The target was a DUF6176 family protein from an unclassified Halobaculum, possibly a single domain of it.

Target sequence: MADVVSTRERVEPGCEDRLREWMAEVKRRESEAMETLAHEGMVAEAAFLDEQPEATYLMYYMEAEDLDEVYEAFRSSPYEIDREHAAVVDEVLADDQPDEQPELLCHAVNGGAVDERDGGFSPGGVESDGAGSDGVESSGAESRESEDGADDE

Starting binder sequence: SENSRMYRFLKKLDREDLLEFLSDMMEFAENMGDEEMYNDLLELYEEAEESEDLDETRKKVLEVIRKRGMRRFAMYYEAVWAQR

Here is the predicted structure of the unmutated complex.
């Protein structure tokens, strides 16, 4: 059973682009980032920038096999990217934070759908599974085939 | 501030739990190579071992968290604690 947690913390005004630049850097260093997730036993991690009229928030969703192991691994991490990430987060987050963090109400995982997805930093539109549903561009061809059928002529 | 979520969490820690938290912070500081932070935390650890009023020590720990880049570390520790 996975441990799931989310956080939501206010971003210091004017630091939004610094955070975007850092996350883009993490994506460019994907192989190093994926090594840290494997070392921690982190199943999935997502970061969101949530821009609201009153403030901008950095939100994390984290799913781990065992959150105690994630904590222990982070505490003793040998990876430079983890130290860099910590430094950026401390730079961009405001000192005043909400008193409460998000409460987990429900967590559901569709094992079949997850098994079909590539690991790593996959943007939408990556064609890792193209043979199944994407292989059918049939509407145009089948319409054309039916209308041009020799029997009609 | 004394009303912050992290301070309210620190108040839930008894002496042994606070000492454990400080020890974990020292390990993190050592891993970062930050000797100054490590020594500051060691002083707080020694204070916490003998203090009759831990609240003063908790406030100092909160300041270290805020000043020394310990927010992500503290977030992970609190998350683990909340699941126990």

All structures and binding outcomes described here were predicted by computation, and none was measured.

## Step 1: F21L

The first swap, F21L, fell in the binder's second helix, where the phenylalanine made no steady contact with the target. The variant was predicted to bind much more tightly than the starting design and became the working design.

L21 also stayed clear of the target, but contacts appeared elsewhere. Binder R5 hydrogen-bonded to the backbone of target P98, binder N31 packed against target R75, and the backbone of binder G69 hydrogen-bonded to target D90. The smaller side chain may have let the helices settle into a better fit.

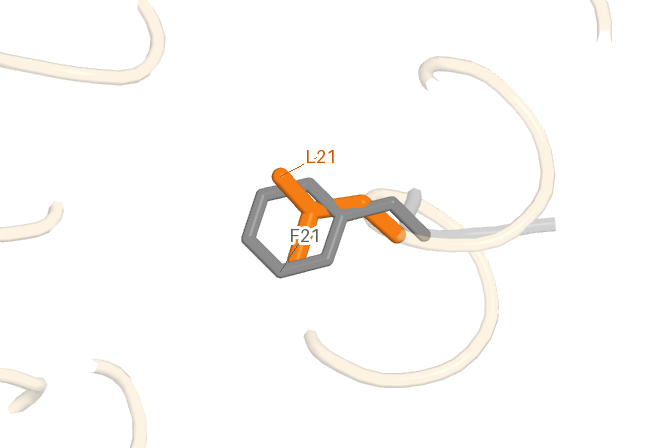
F21L, with no target residue near enough to draw; close-ups show the old side chain in gray, the new one in orange and target residues in blue. Throughout, dashed lines are the polar contacts of just the one model drawn; the text goes by what most predictions agree on, which may be fewer bonds.

## Step 2: K67I

Binder K67, in the fourth helix, had no lasting contact with the target. Per the model, K67I probably impaired recognition severely, and it was not kept.

I67 made no steady contact either, while the binder lost the packing of N31 on target R75 and the bond from G69 to target D90. A β-branched, nonpolar residue may have disturbed the adjoining loop, though no direct contact explained the size of the loss.

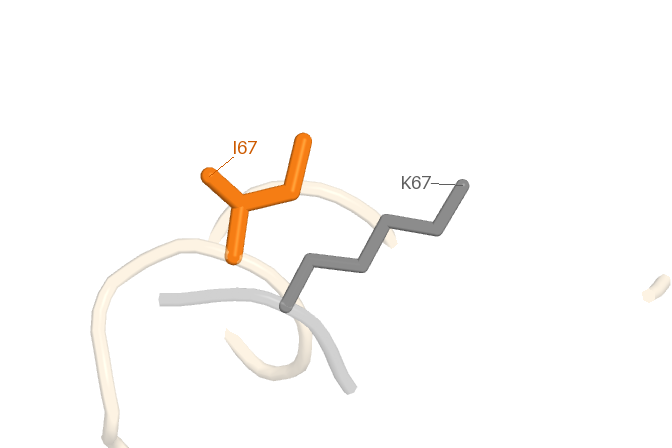
K67I, with no target residue close enough to be shown.

## Step 3: R72I

Binder R72, in the fifth helix, formed a salt bridge with target E45, hydrogen-bonded to Y60, and packed against Y60, F74, H85, A86 and V89. The R72I mutant was expected to bind less avidly than the working design and was set aside.

Isoleucine still touched target F74, H85 and V89, but neither polar interaction survived. The site appeared to suit arginine because its long stem can lie along nonpolar groups while its charged tip reaches an acid.

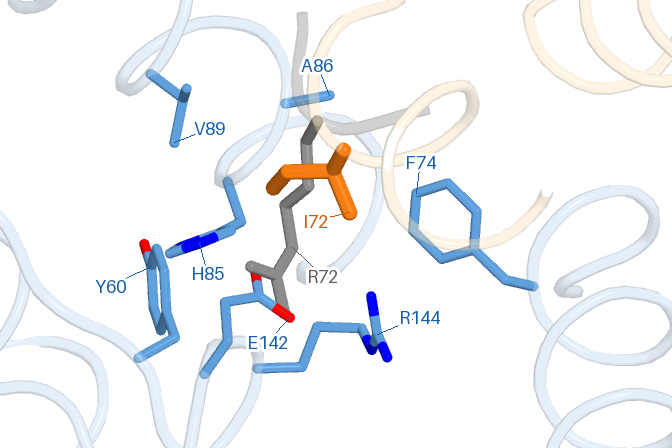
R72I among target residues including Y60, F74, H85, A86 and V89.

## Step 4: D24N

From the second helix, binder D24 hydrogen-bonded to target Y71, formed a salt bridge with R75, and packed against both. The prediction flagged D24N for a large possible loss of affinity, and aspartate was retained.

The variant could not be placed on the target with confidence, so its contacts were unknown. Asparagine is about the same size as aspartate but neutral, which suggested that the charge pairing with target R75 helped anchor the complex.

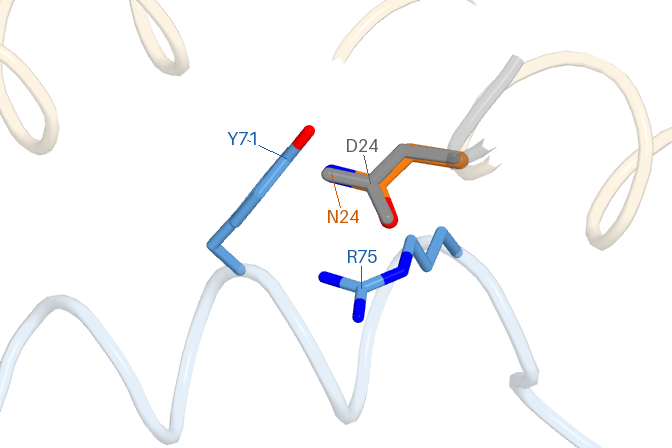
D24N beside target Y71 and R75, with the variant laid onto the earlier design's pose.

## Step 5: Y77F

Binder Y77, in the fifth helix, packed against target Y71. The model indicated that Y77F would probably compromise binding, and the swap was dropped.

F77 kept that ring contact. However, binder R72 and M75 no longer packed on target Y60, and the bond from binder G69 to target D90 disappeared. The hydroxyl had no evident partner on the target, so any contribution it made was probably indirect.

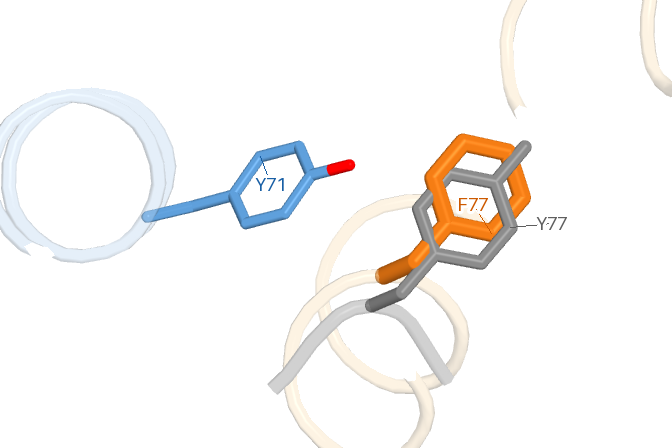
Y77F next to target Y71.

## Step 6: N31V/Y76V

Binder N31, in the second helix, packed on target R75 and S76 and hydrogen-bonded to the backbone of S77. Binder Y76, in the fifth, lay against target M62, V70 and F74. Once N31V/Y76V was introduced, the modelled interaction weakened sharply, and neither swap was kept.

V31 touched only target S76, and V76 only target Y71. Binder R72 also lost its hydrogen bond to target Y60, and binder Q83 its contact with target D3. Valine can neither supply an amide's hydrogen bond nor fill the space of an aromatic ring, so either swap could have been responsible.

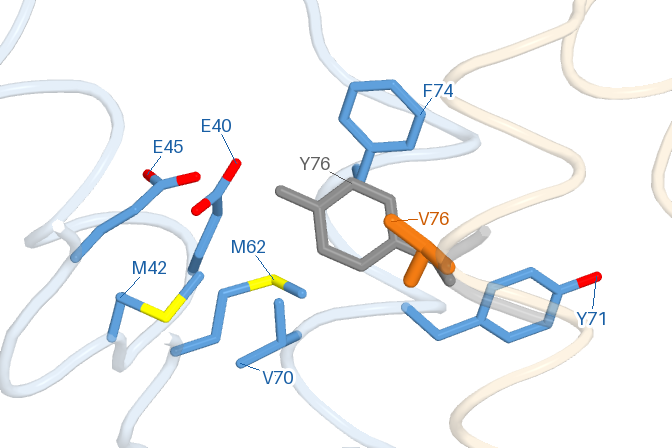
Y76V with nearby target residues including M62, V70, Y71 and F74.

## Step 7: G69R/Y77F

This step changed binder G69, a loop residue whose backbone bonded to target D90, together with binder Y77, which rested on target Y71. The G69R/Y77F variant was predicted to bind far less tightly than the working design and was discarded.

R69 formed salt bridges with target D90 and D95 and bonded to the backbone of L93, while F77 stayed on target Y71. Yet the binder shifted. Despite some new packing elsewhere, its R5 lost contact with target E9, P98 and D99. Because Y77F alone had cost less, G69R probably added to the loss, perhaps by displacing the binder or restricting a loop that relied on glycine's flexibility.

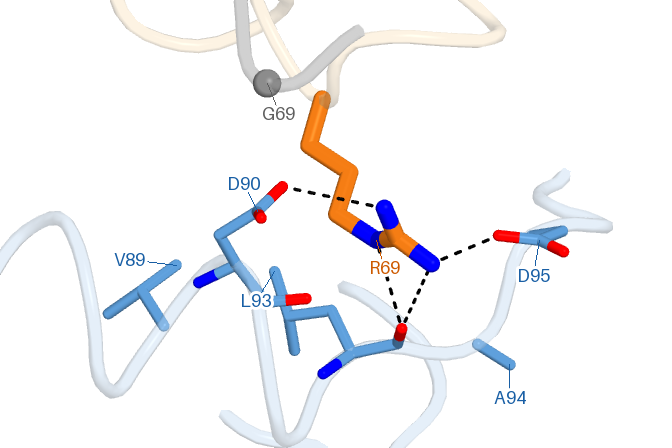
G69R near target D90, L93 and D95, with the old binder laid onto the new pose.

## Step 8: M70L/Q83L

Binder M70, in the same loop, only grazed target D90, and binder Q83, near the end of the fifth helix, packed on target D3. According to the model, M70L/Q83L probably impaired recognition, so the working design was unchanged.

L70 likewise only brushed target D90, whereas L83 reached target D3, V5 and L67. Meanwhile, binder G69 and R71 lost contacts with target D90, and binder N31 drew away from target R75. The added nonpolar packing apparently did not offset these losses, which could not be assigned to one swap.

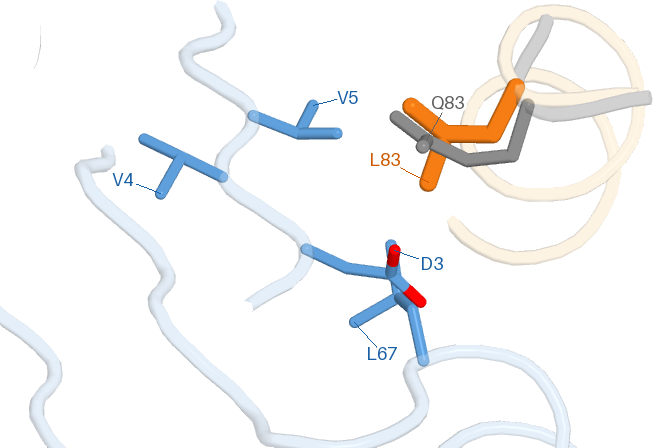
Q83L with target D3, V4, V5 and L67.

## Step 9: F73L/A79L

Both swaps lay in the binder's fifth helix, where F73 packed on target Y71 and R75, and A79 on target V5. The F73L/A79L mutant was expected to bind more avidly and became the working design.

L73 touched only target Y71, while L79 spanned V5 and T7 on a target strand, and binder Q83 gained contact with target L67. Some interactions lapsed, including the hydrogen bond from binder R72 to target Y60. Fuller coverage of the strand was a plausible source of the gain, although neither swap was tested alone.

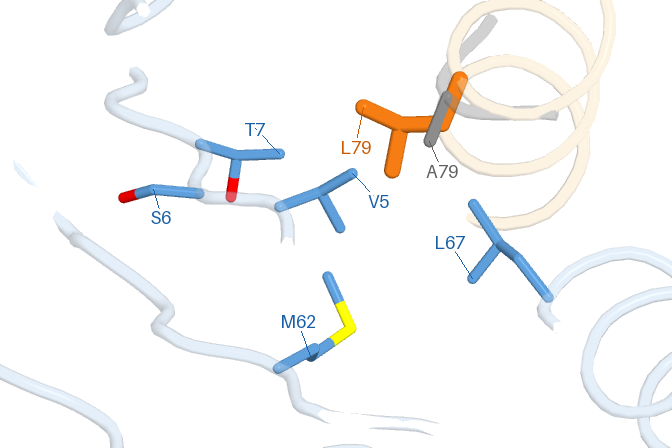
A79L among target V5, S6, T7, M62 and L67.

## Step 10: L73D

The newly installed binder L73 packed against target Y71. For L73D, the prediction pointed to little or no change in affinity, and leucine stayed.

D73 hydrogen-bonded to target Y71 and packed on Y71 and F74. Binder N31 and R71 regained their packing on target R75 and D90, respectively. These gains may have balanced the cost of partly burying a charge.

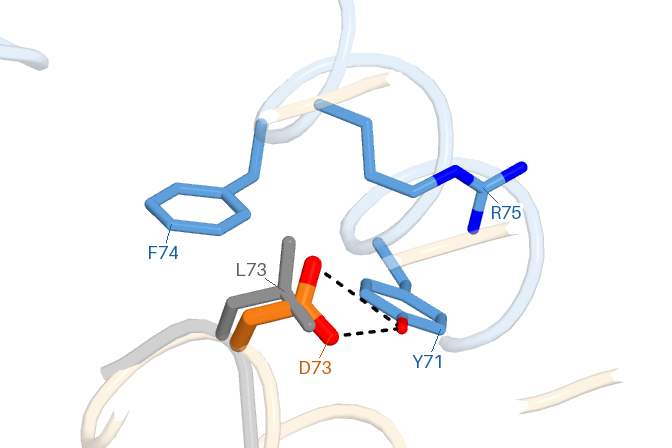
L73D beside target Y71, F74 and R75.

## Step 11: F28M/R71Y

Binder F28, in the second helix, packed on target F74 and R75. Binder R71, at the start of the fifth, formed salt bridges with target D90 and D95, packed on L93, and bonded to the backbones of L93 and A94. The model suggested that F28M/R71Y would badly compromise binding, and the pair was rejected.

M28 kept the old partners and added target R83. The new tyrosine hydrogen-bonded to target E9 and packed on E9, V89 and L93, but the salt bridges and backbone bonds were gone. Removing a positive charge from this acidic patch was a likely cause, though losing the F28 ring may also have mattered.

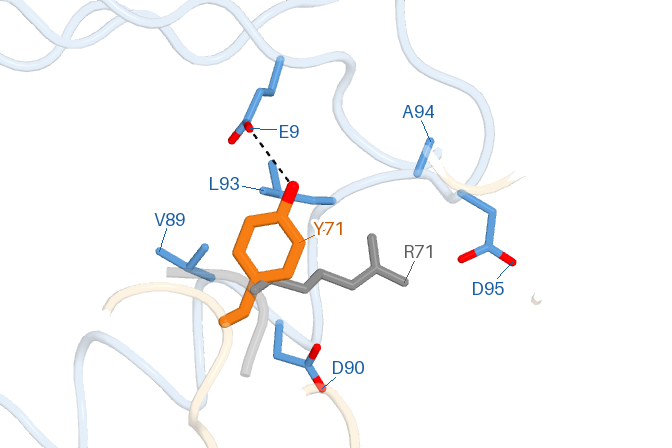
R71Y with target E9, V89, D90, L93, A94 and D95.

## Step 12: V80I

Binder V80, in the fifth helix, sat against target L67, D68 and Y71. With V80I introduced, the modelled interaction persisted at about the same strength, and valine was retained.

I80 had the same partners, while binder Q83 lost its contact with target L67. The site seemed to have room for the extra carbon but little to gain from it.

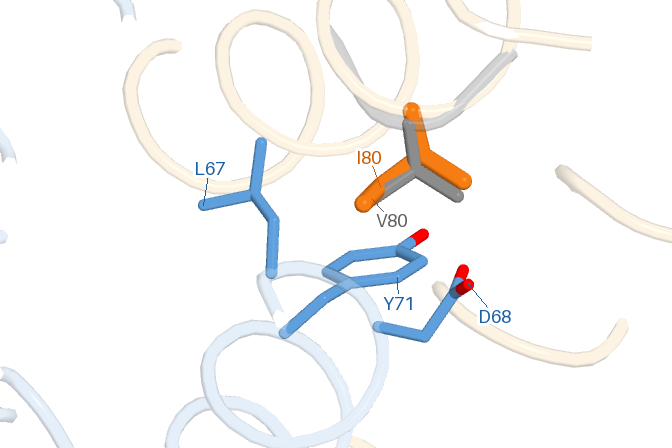
V80I against target L67, D68 and Y71.

## Step 13: R71K

This step returned to binder R71, which paired with target D90 and D95 and bonded to the backbones of L93 and A94. Taken alone, R71K was predicted to bind more tightly than the working design, and it was carried forward.

K71 kept the salt bridge to target D95, packed on D90, and hydrogen-bonded to the backbones of D90 and L93. Its own backbone also bonded to target D90. Binder R5 gained contacts with target Q97 and the backbone of D99, although binder R8 lost its salt bridge to D99. Lysine preserved the charge that tyrosine had lacked, and its smaller tip may have fitted the target loop better than arginine's.

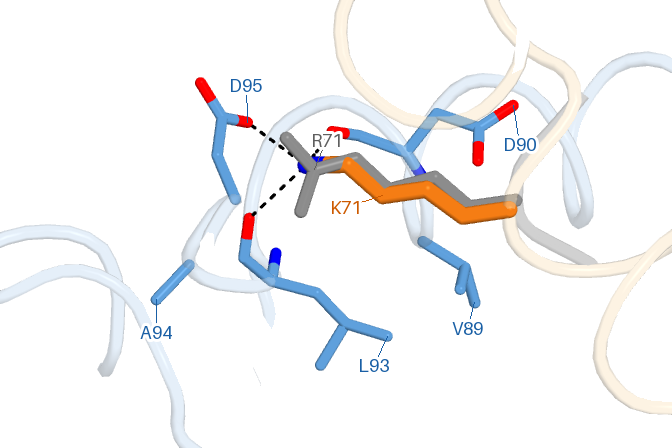
R71K with target V89, D90, L93, A94 and D95.

## Step 14: S4D

Binder S4, in the N-terminal loop, made only glancing contact with target D96 and Q97. Per the model, S4D probably left recognition much as it was, and the swap was not adopted.

D4 hydrogen-bonded to the backbone of target Q97 but brought a negative charge close to D96. The bond and the repulsion may have cancelled.

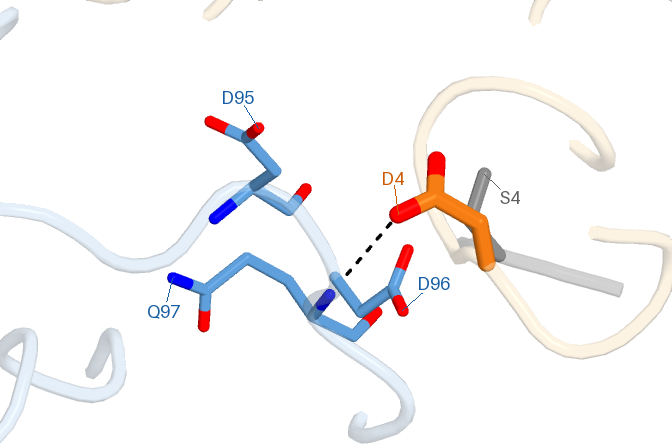
S4D near target D95, D96 and Q97.

## Step 15: N31V/L73K

Binder N31 packed on target S76 and bonded to the backbone of S77, while binder L73 now lay against target Y71 and F74. The N31V/L73K mutant was expected to bind far less avidly than the working design and was discarded.

No reliable arrangement of the complex emerged. Valine could not form the amide's hydrogen bond, and lysine may have been repelled by nearby target R75. N31V had also featured in the large predicted loss of step 6, but its own effect was never isolated.

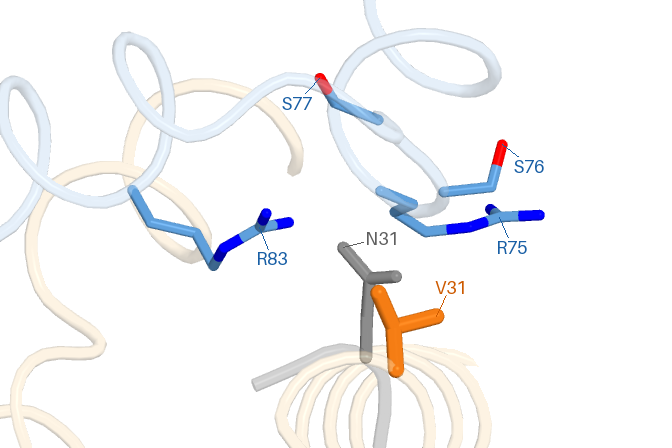
N31V near target R75, S76, S77 and R83.

## Step 16: R72V

Binder R72 still formed its salt bridge with target E45 and packed on F74, A86 and V89. R72V was flagged for a possible loss of affinity and was not kept.

V72 touched only target F74 and V89, and the contacts of binder R5 with the target's acidic loop rearranged. As with isoleucine, a short branched side chain apparently could not replace arginine's reach and charge.

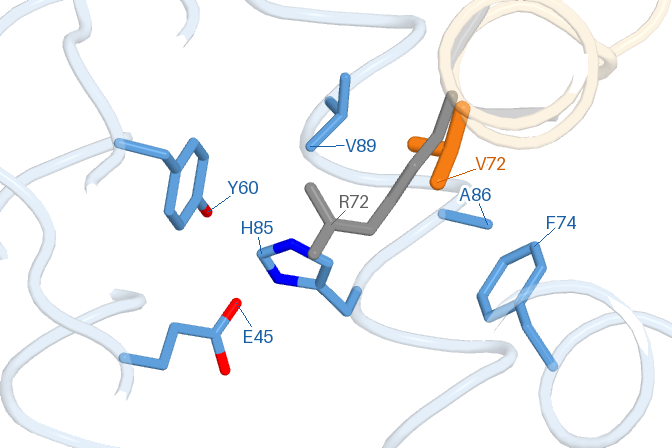
R72V with target E45, Y60, F74, H85, A86 and V89.

## Final design and target preferences

The best design overall, from step 13, carried F21L/R71K/F73L/A79L. It was predicted to bind far better than the starting design, with a confidently modelled interface.

Final binder sequence: SENSRMYRFLKKLDREDLLELLSDMMEFAENMGDEEMYNDLLELYEEAEESEDLDETRKKVLEVIRKRGMKRLAMYYELVWAQR

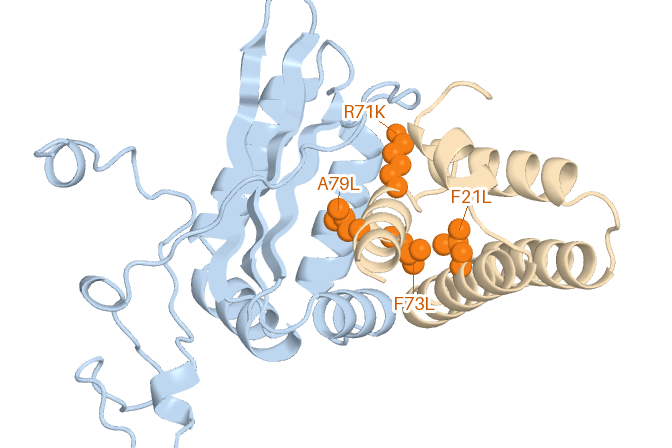
The final complex, with the target in pale blue, the binder in pale orange and the side chains that differ from the start as orange spheres.

The predictions favored charges matched to particular target sites: an acid at binder position 24 for target R75, arginine at 72 for target E45, and a base at 71, preferably lysine, for the region around target D90 and D95. Binder R5 and R8 paired with target E9 and E100, and binder E27 with target R75, though these were never varied.

The nonpolar contacts centered on target Y71 and F74, covered by binder F28, L73, Y76, Y77 and V80, with binder L79 on target V5 and T7. Position 80 accepted valine or isoleucine, and position 73 leucine or aspartate, while 77 preferred tyrosine to phenylalanine. Away from the interface, the predictions favored leucine over phenylalanine at 21 and lysine over isoleucine at 67.

They argued against neutralizing binder D24 or putting a short nonpolar residue at 72. On the less certain evidence of paired swaps, they also favored keeping binder N31, G69 and Y76 and avoiding tyrosine at 71 and lysine at 73. Extra local contacts did not reliably improve predicted binding when established ones were lost elsewhere.